The site on this target, a DUF5629 domain-containing protein from Pseudomonas, poses a mixed chemical problem. Exposed aromatic and aliphatic side chains sit beside acidic and amide ones, and the strands and loops between them offer backbone groups that can hydrogen-bond. A binder must cover the greasy parts without stranding the polar ones. The starting point is a 64-residue minibinder. All structures and binding changes described here are computed predictions, not observations.

Target sequence: MPMTLCEALQGADLLLIDDLHAWQFHYAPSGEPALRIDCQDGSQARHWQFNQAELAAAQYDPGEDCWRLGSHRLQCLGAFSGDNLDSAEGSDSSA

Starting binder sequence: NFYPNKRFRLHAIYLIKDGEIVGGREMKNLVMSEKKFLEISDSLYRQVADEPGVELFFDVEVLN

Predicted complex (target, then binder):
């Protein structure tokens, strides 16, 4: 089971929000905002900010394999250092 | 040809505008399948397709 979105953000190298890959995101658990996300969507720069309470309320959606954060869907592509998902070849192919 | 064991380590993505690096992200240890890498790269190209003078560079290493 994934733990929380905040834990996923700590390990993430890439972040998607609403199917857009973020060029930059910054997670600062004690900051305001706690999460800043910057994307380029065609010719339009897009920015989102969330506080810690919003992040803590996010829920994992196993059917879509994403985090629901308010009206947004977030996917965290984290560092899979060594062993956690190295066997994912079989698991990912079956998904 | 399909290579189900082929893995990519993505070291960095750089955004280049008008010949200058204007953004980027360095990865700690992001490993993914070839299929996933192609999906990410295609999505990123589409996200910047309307911005003239913008290029992407992916610093990627093929693992086995």
């Amino acid at each position: 089971m994934p733990m929380t979105l905040c834990e996923a953000l700590q390990g993430a190298d890439l972040l998607l929000i609403d199917d857009l890959h973020a060029w930059q995101f910054h997670y600062a658990p004690s900051g305001e905002p706690a999460l800043r996300i910057d994307c380029q969507d065609g010719s339009q720069a897009r920015h989102w900010q969330f506080n810690q309470a919003e992040l803590a309320a996010a829920q994992y959606d196993p059917g879509e394999d994403c985090w629901r954060l308010g009206s947004h869907r977030l996917q965290c592509l984290g560092a899979f250092s060594g062993d956690n998902l190295d066997s994912a070849e079989g698991s990912d192919s079956s998904a | 040809n399909f290579y189900p064991n082929k893995r990519f380590r993505l070291h960095a993505i750089y955004l280049i505008k008008d010949g200058e690096i204007v953004g980027g992200r360095e990865m700690k240890n992001l490993v993914m399948s070839e299929k996933k890498f192609l999906e990410i790269s295609d999505s990123l190209y589409r996200q910047v397709a309307d911005e003239p003078g913008v290029e992407l560079f992916f610093d990627v290493e093929v693992l086995n």

On the target, the site includes strand residues D13, L14, W23, Q24, F25, Q40, D41 and L77, helix residues Q10 and G11, and loop residues such as A12, D19, L20, H21, G42 and S43. The model does not place the starting binder reliably, so its contacts cannot be read. Each mutant below is compared with the reference, the best design so far, which at first is this starting binder.

## Mutant 1: V48I

The substitution V48I lengthens an aliphatic side chain in helix 1 of the binder. Its predicted effect on binding is neutral, and the reference stays unchanged. Neither version is placed reliably against the target, so there are no contacts to compare. The change is chemically small, one branched hydrophobic residue for another, which probably explains why the prediction hardly moves.

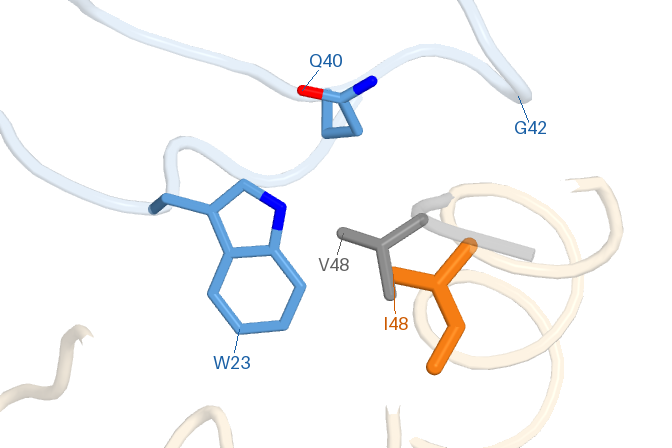
Close-up of V48I, with the old side chain in gray, the new one in orange and target residues W23, Q40 and G42 in blue. The close-ups each come from a single predicted structure, whose polar contacts are dashed; the text follows the consensus of the predictions, so the two can differ.

## Mutant 2: E51R and L56F

This mutant combines E51R, in a binder loop, with L56F, in strand 4. The pair is predicted to make the binder bind the target no differently, and neither substitution is kept. In the new model, binder R51 only grazes target Q40, while binder F56 lies against target W23, an aromatic pairing that looks reasonable on paper. With no trustworthy starting contacts, it is unclear what these replace, and the two effects cannot be separated.

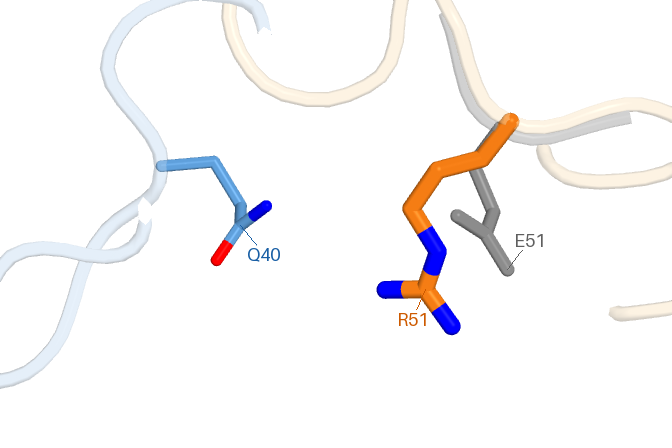
Close-up of E51R near target residue Q40, with the old binder laid onto the new pose.

## Mutant 3: L15D, R25Y and N29F

Three substitutions come together here: L15D in strand 1, R25Y in strand 2 and N29F in a loop. Relative to the reference, they are predicted to make the binder a poorer binder of the target, so the reference stands. No reliable contacts exist before or after. L15D swaps a hydrophobic side chain for a negative one and R25Y removes a positive charge. Either could plausibly hurt at a site that has both greasy and acidic residues, but the combination does not show which matters.

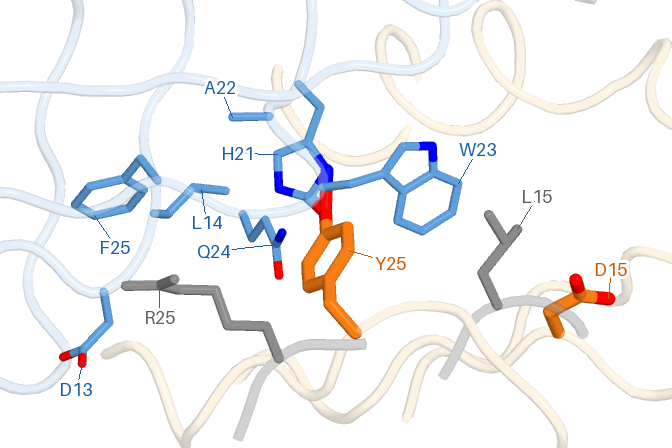
Close-up of L15D and R25Y, with target residues D13, L14, H21, A22, W23, Q24 and F25.

## Mutant 4: P4Y and K28Q

P4Y and K28Q both fall in binder loops. Predicted binding after the two substitutions remains comparable, and they are not carried forward. K28Q gives up a positive charge while keeping a polar side chain, and P4Y adds an aromatic ring. Neither residue is placed reliably in either model, so the contacts do not say whether both changes are harmless or whether one offsets the other.

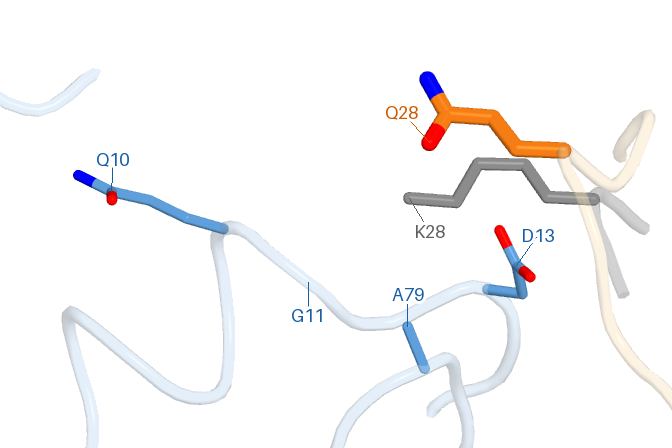
Close-up of K28Q, with target residues Q10, G11, D13 and A79.

## Mutant 5: R25E, S43Y and Q47R

Here R25E, in strand 2, is examined together with S43Y and Q47R, both in helix 1. Predicted binding to the target is diminished by them, and the reference is unchanged. The models give no reliable contacts to explain this. R25E reverses a charge, and with acidic residues in the target site, a negative side chain may be unwelcome there. That is only an inference, since the bulky S43Y and the charged Q47R change at the same time.

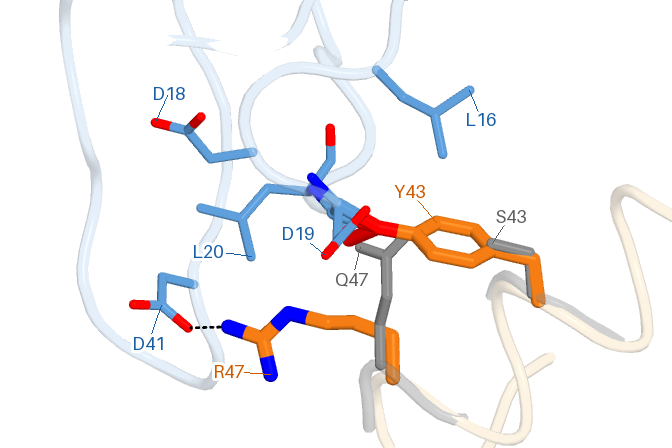
Close-up of S43Y and Q47R, with target residues L16, D18, D19, L20 and D41 and the old binder laid onto the new pose.

## Mutant 6: S43H

S43H is a single substitution in helix 1 of the binder. Its predicted effect on binding is favorable, and it becomes part of the reference. Binder S43 has no reliable placement, whereas binder H43 hydrogen-bonds through its side chain to the backbone of target D19 and rests against target D19 and H21. Histidine probably suits this spot because its ring can both hydrogen-bond and offer a flat surface to neighboring side chains. As the only change, S43H can be credited with the predicted gain.

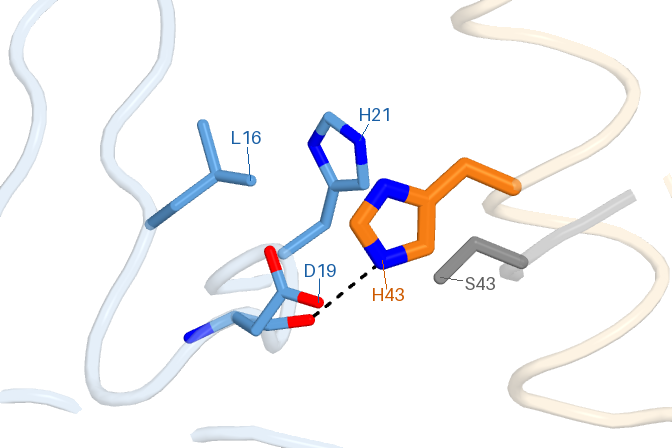
Close-up of S43H, with target residues L16, D19 and H21.

## Mutant 7: E51L

E51L replaces a charged loop residue of the binder with a hydrophobic one. It is predicted to make the binder bind the target no differently, so E51 stays in the reference. Binder E51 rests against target S43, and L51 moves that contact to target Q40. Elsewhere, binder V48 gains a contact with target W23. One modest contact seems to be traded for another, consistent with a flat result.

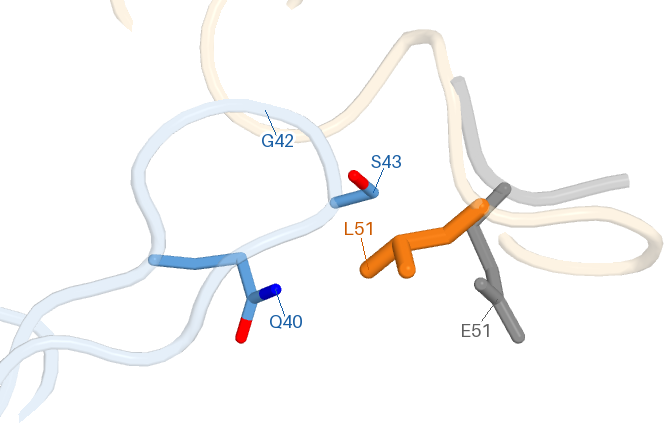
Close-up of E51L, with target residues Q40, G42 and S43 and the old binder laid onto the new pose.

## Mutant 8: K28R and L44M

This mutant joins K28R, in a loop, with L44M, in helix 1. Relative to the reference, it is predicted to be a better binder of the target, and both substitutions are carried forward. Binder K28 touches target D13 and hydrogen-bonds to it through its own backbone. R28 keeps that backbone bond and adds a salt bridge to D13 and side-chain hydrogen bonds to the backbone of target Q10 and A12. M44 keeps the contacts of L44 with target H21 and W23, while binder R25 gains a hydrogen bond to the backbone of target F25. The added polar contacts may account for the gain, though the pair does not isolate K28R.

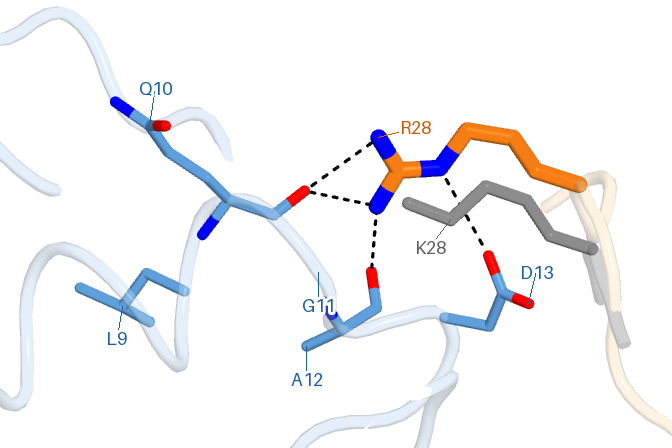
Close-up of K28R, with target residues L9, Q10, G11, A12 and D13.

## Mutant 9: G24A, L30M and E51L

G24A, in strand 2, is combined with L30M and E51L, both in loops. Predicted binding improves, and all three enter the reference. Binder M30 keeps the contacts of L30 with target D13 and L14 and also reaches target L77, perhaps because methionine is long and flexible. L51 again exchanges target S43 for target Q40, and A24 loses the slight contacts of G24. The pose also shifts: binder R25 now lies against target W23 and Q24 but loses its bond to the F25 backbone, and M44 leaves W23. The gain therefore belongs to the set, not to any one member.

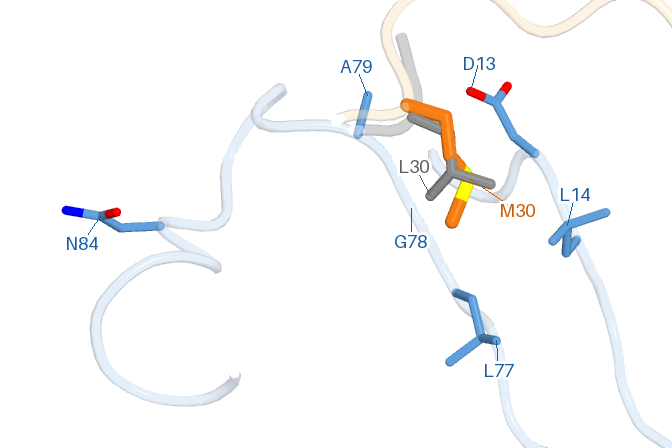
Close-up of L30M, with target residues D13, L14, L77, G78, A79 and N84.

## Mutant 10: R7F, M30R, I40S and D50Y

Here four substitutions are examined: R7F in strand 1, M30R and D50Y in loops, and I40S in helix 1. Predicted binding to the target is greatly diminished by them, and none is kept. In the reference, binder M30 covers target D13, L14 and L77, and I40 covers target L14 and H21. None of the four new residues is placed reliably. Putting a charge at 30 and a small polar residue at 40 probably gives up hydrophobic contact, but the share of each substitution is unknown.

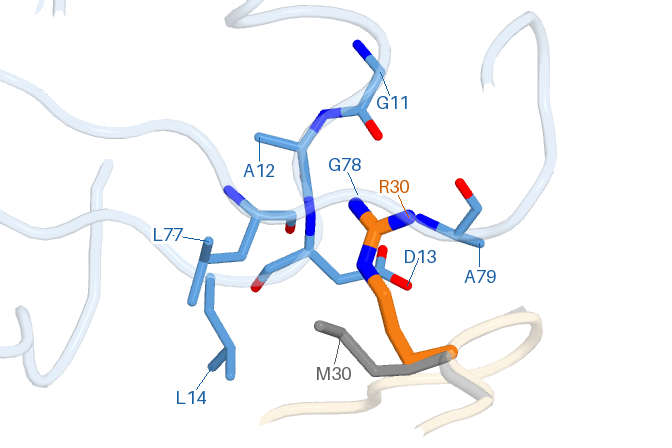
Close-up of M30R, with target residues G11, A12, D13, L14, L77, G78 and A79 and the mutant laid onto the earlier design's pose.

## Mutant 11: L15M, K36R and D50E

L15M in strand 1, K36R in helix 1 and D50E in a loop are made together. Their predicted effect on binding is favorable, and all three are carried forward. Binder M15 rests against target W23 just as L15 does, and R36 gains only a slight touch on target L77. E50 rests more firmly against target G42 and S43, which D50 only grazes. The extra length of glutamate may help it reach them, but the three effects are not separated.

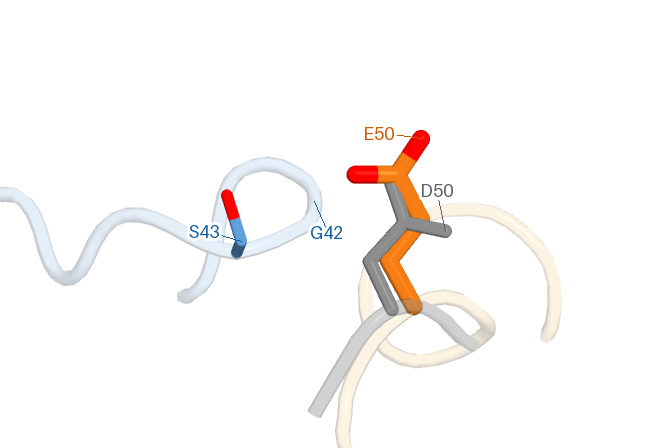
Close-up of D50E, with target residues G42 and S43.

## Mutant 12: R28K

R28K, alone, returns a binder loop residue to lysine. It is predicted to make the binder bind the target no differently, so R28 stays. The contacts do thin out: K28 keeps the backbone bond to target D13 and a side-chain bond to the backbone of target Q10, but loses the bond to A12, the contact with G11 and the salt bridge to D13. Both side chains are positively charged, which may be enough here. The result also leaves open how much K28R contributes to the earlier gain.

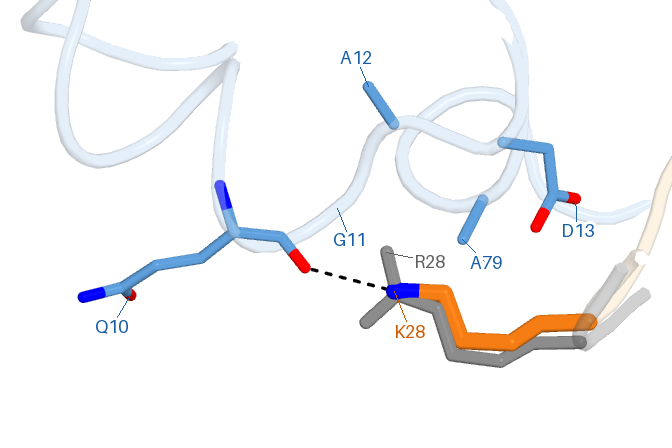
Close-up of R28K, with target residues Q10, G11, A12, D13 and A79.

## Mutant 13: I40L

I40L shifts the branching of an aliphatic side chain in helix 1 of the binder. Relative to the reference, it is predicted to be a poorer binder of the target, and I40 is retained. Binder I40 rests against target H21, while L40 touches both H21 and L14. The contact list grows as the prediction falls, so contacts do not explain this result. Shape may matter more than hydrophobicity, since the two residues are similarly greasy.

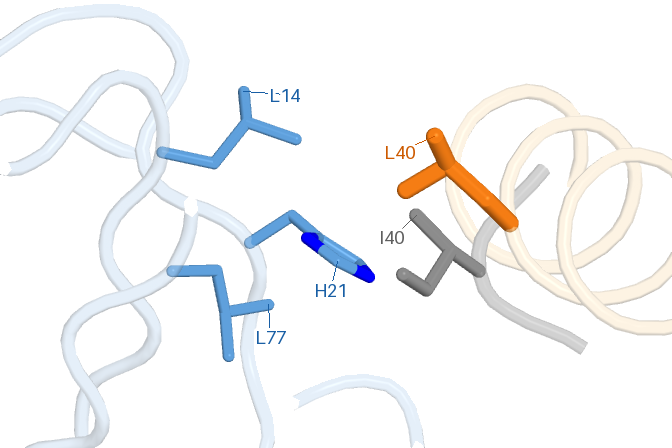
Close-up of I40L, with target residues L14, H21 and L77.

## Mutant 14: A24S, K35R, I40V and H43N

A24S in strand 2 is combined with K35R, I40V and H43N in helix 1. Predicted binding deteriorates sharply, and the reference is unchanged. Binder N43 loses the hydrogen bond to the backbone of target D19 and only grazes H21, and R35 loses the salt bridge that K35 makes with target D92. V40 still rests against H21, S24 touches W23 as slightly as A24 does, and R36 gains a contact with target D83. Loss of the histidine ring is a plausible contributor, but four changes share the result.

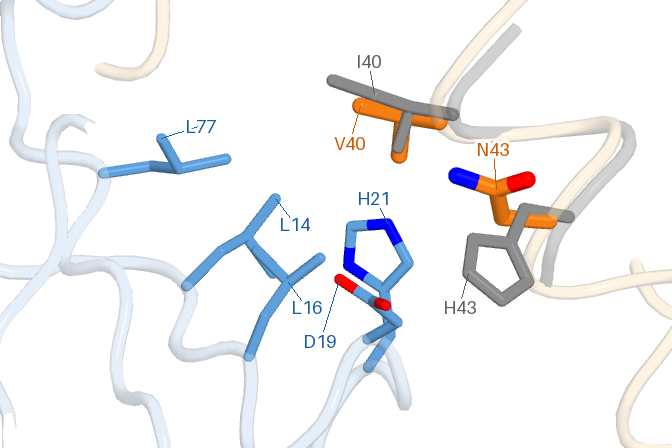
Close-up of I40V and H43N, with target residues L14, L16, D19, H21 and L77.

## Mutant 15: R25A

Here R25A, a single substitution in strand 2 of the binder, is examined. Predicted binding to the target is greatly diminished by it, and R25 is retained. Binder R25 hydrogen-bonds through its side chain to the backbone of target D13 and W23, and lies against W23 and Q24. Alanine has no polar side-chain group and little reach, so it cannot replace these contacts, and its own placement is unreliable. The loss is traceable to this one position.

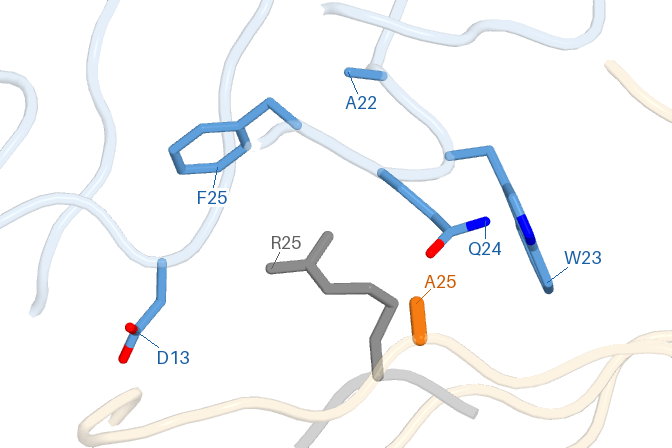
Close-up of R25A, with target residues D13, A22, W23, Q24 and F25.

## Mutant 16: K6R, Y45R, V60A and V62I

This mutant combines K6R in a loop, Y45R in helix 1, and V60A and V62I in strand 4. Their predicted effect on binding is favorable, and all four join the reference. None of these binder residues has a lasting contact with the target before or after, so the interface does not explain the gain. An indirect effect, through the binder's own fold or overall charge, is possible but not shown.

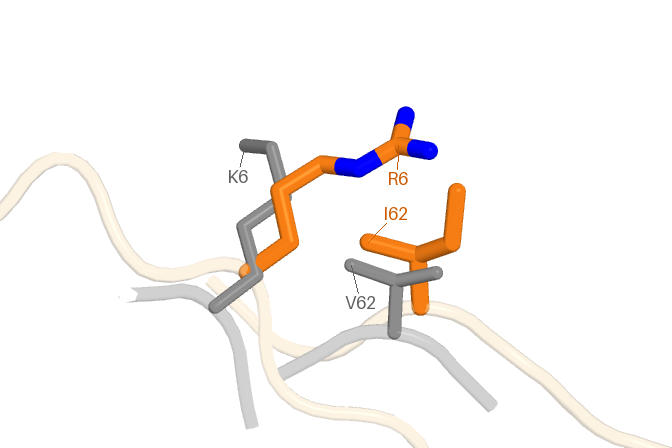
Close-up of K6R and V62I, where no target residue is close enough to be drawn.

## Best design

The best design is the reference after K6R, Y45R, V60A and V62I, and it is predicted to bind far better than the starting binder.

Final binder sequence: NFYPNRRFRLHAIYMIKDGEIVGAREMRNMVMSEKRFLEISDHMRRQVAELPGVELFFDAEILN

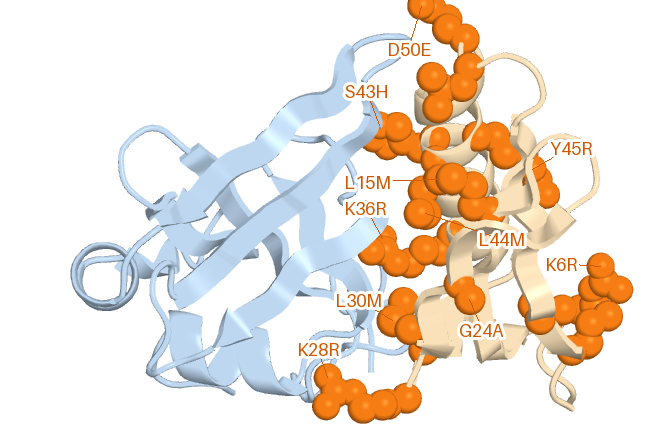
The whole final complex, with the target in pale blue, the binder in pale orange and the side chains that differ from the start as orange spheres.

Its modelled interface is placed with confidence. Binder I13, M15 and R25 gather at target W23, M27 and M30 cover target D13 and L14, and R28 holds the Q10 to D13 stretch. From helix 1, I40, H43, M44 and Q47 surround target H21, while E50 and L51 meet the target's G42, S43 and Q40.

## What this target wants from a binder

The predictions favor arginine at binder position 25 most clearly. Alanine alone is predicted to be very costly, and tyrosine and glutamate both appear in weaker mutants, though in company. A long, positively charged side chain that can also lie along target W23 fits all three results.

At position 43, histidine is favored: it gains alone over serine, while tyrosine and asparagine occur in weaker combinations. Position 40 favors isoleucine. Leucine alone is predicted to be worse, and valine and serine fall in much weaker groups, so being hydrophobic is not sufficient.

Evidence elsewhere is shared. Methionine at 15 and 30 appears in improved designs, and a charged residue at either appears in weakened ones, which suggests flexible, uncharged side chains near target W23, L14 and L77. Glutamate at 50 is associated with a gain and tyrosine with a loss. At 28, lysine and arginine are predicted to be equivalent when compared directly, and the mutant with glutamine there is no worse than the starting binder, so arginine's extra contacts should not be overvalued. Position 51 tolerates leucine, with no predicted benefit from that change alone.

The predictions therefore favor keeping R25, H43 and I40, covering the greasy patches with uncharged side chains, and avoiding acidic or truncated residues at position 25. Contact counts alone are a poor guide: some substitutions add contacts without a predicted gain, and others gain without touching the target.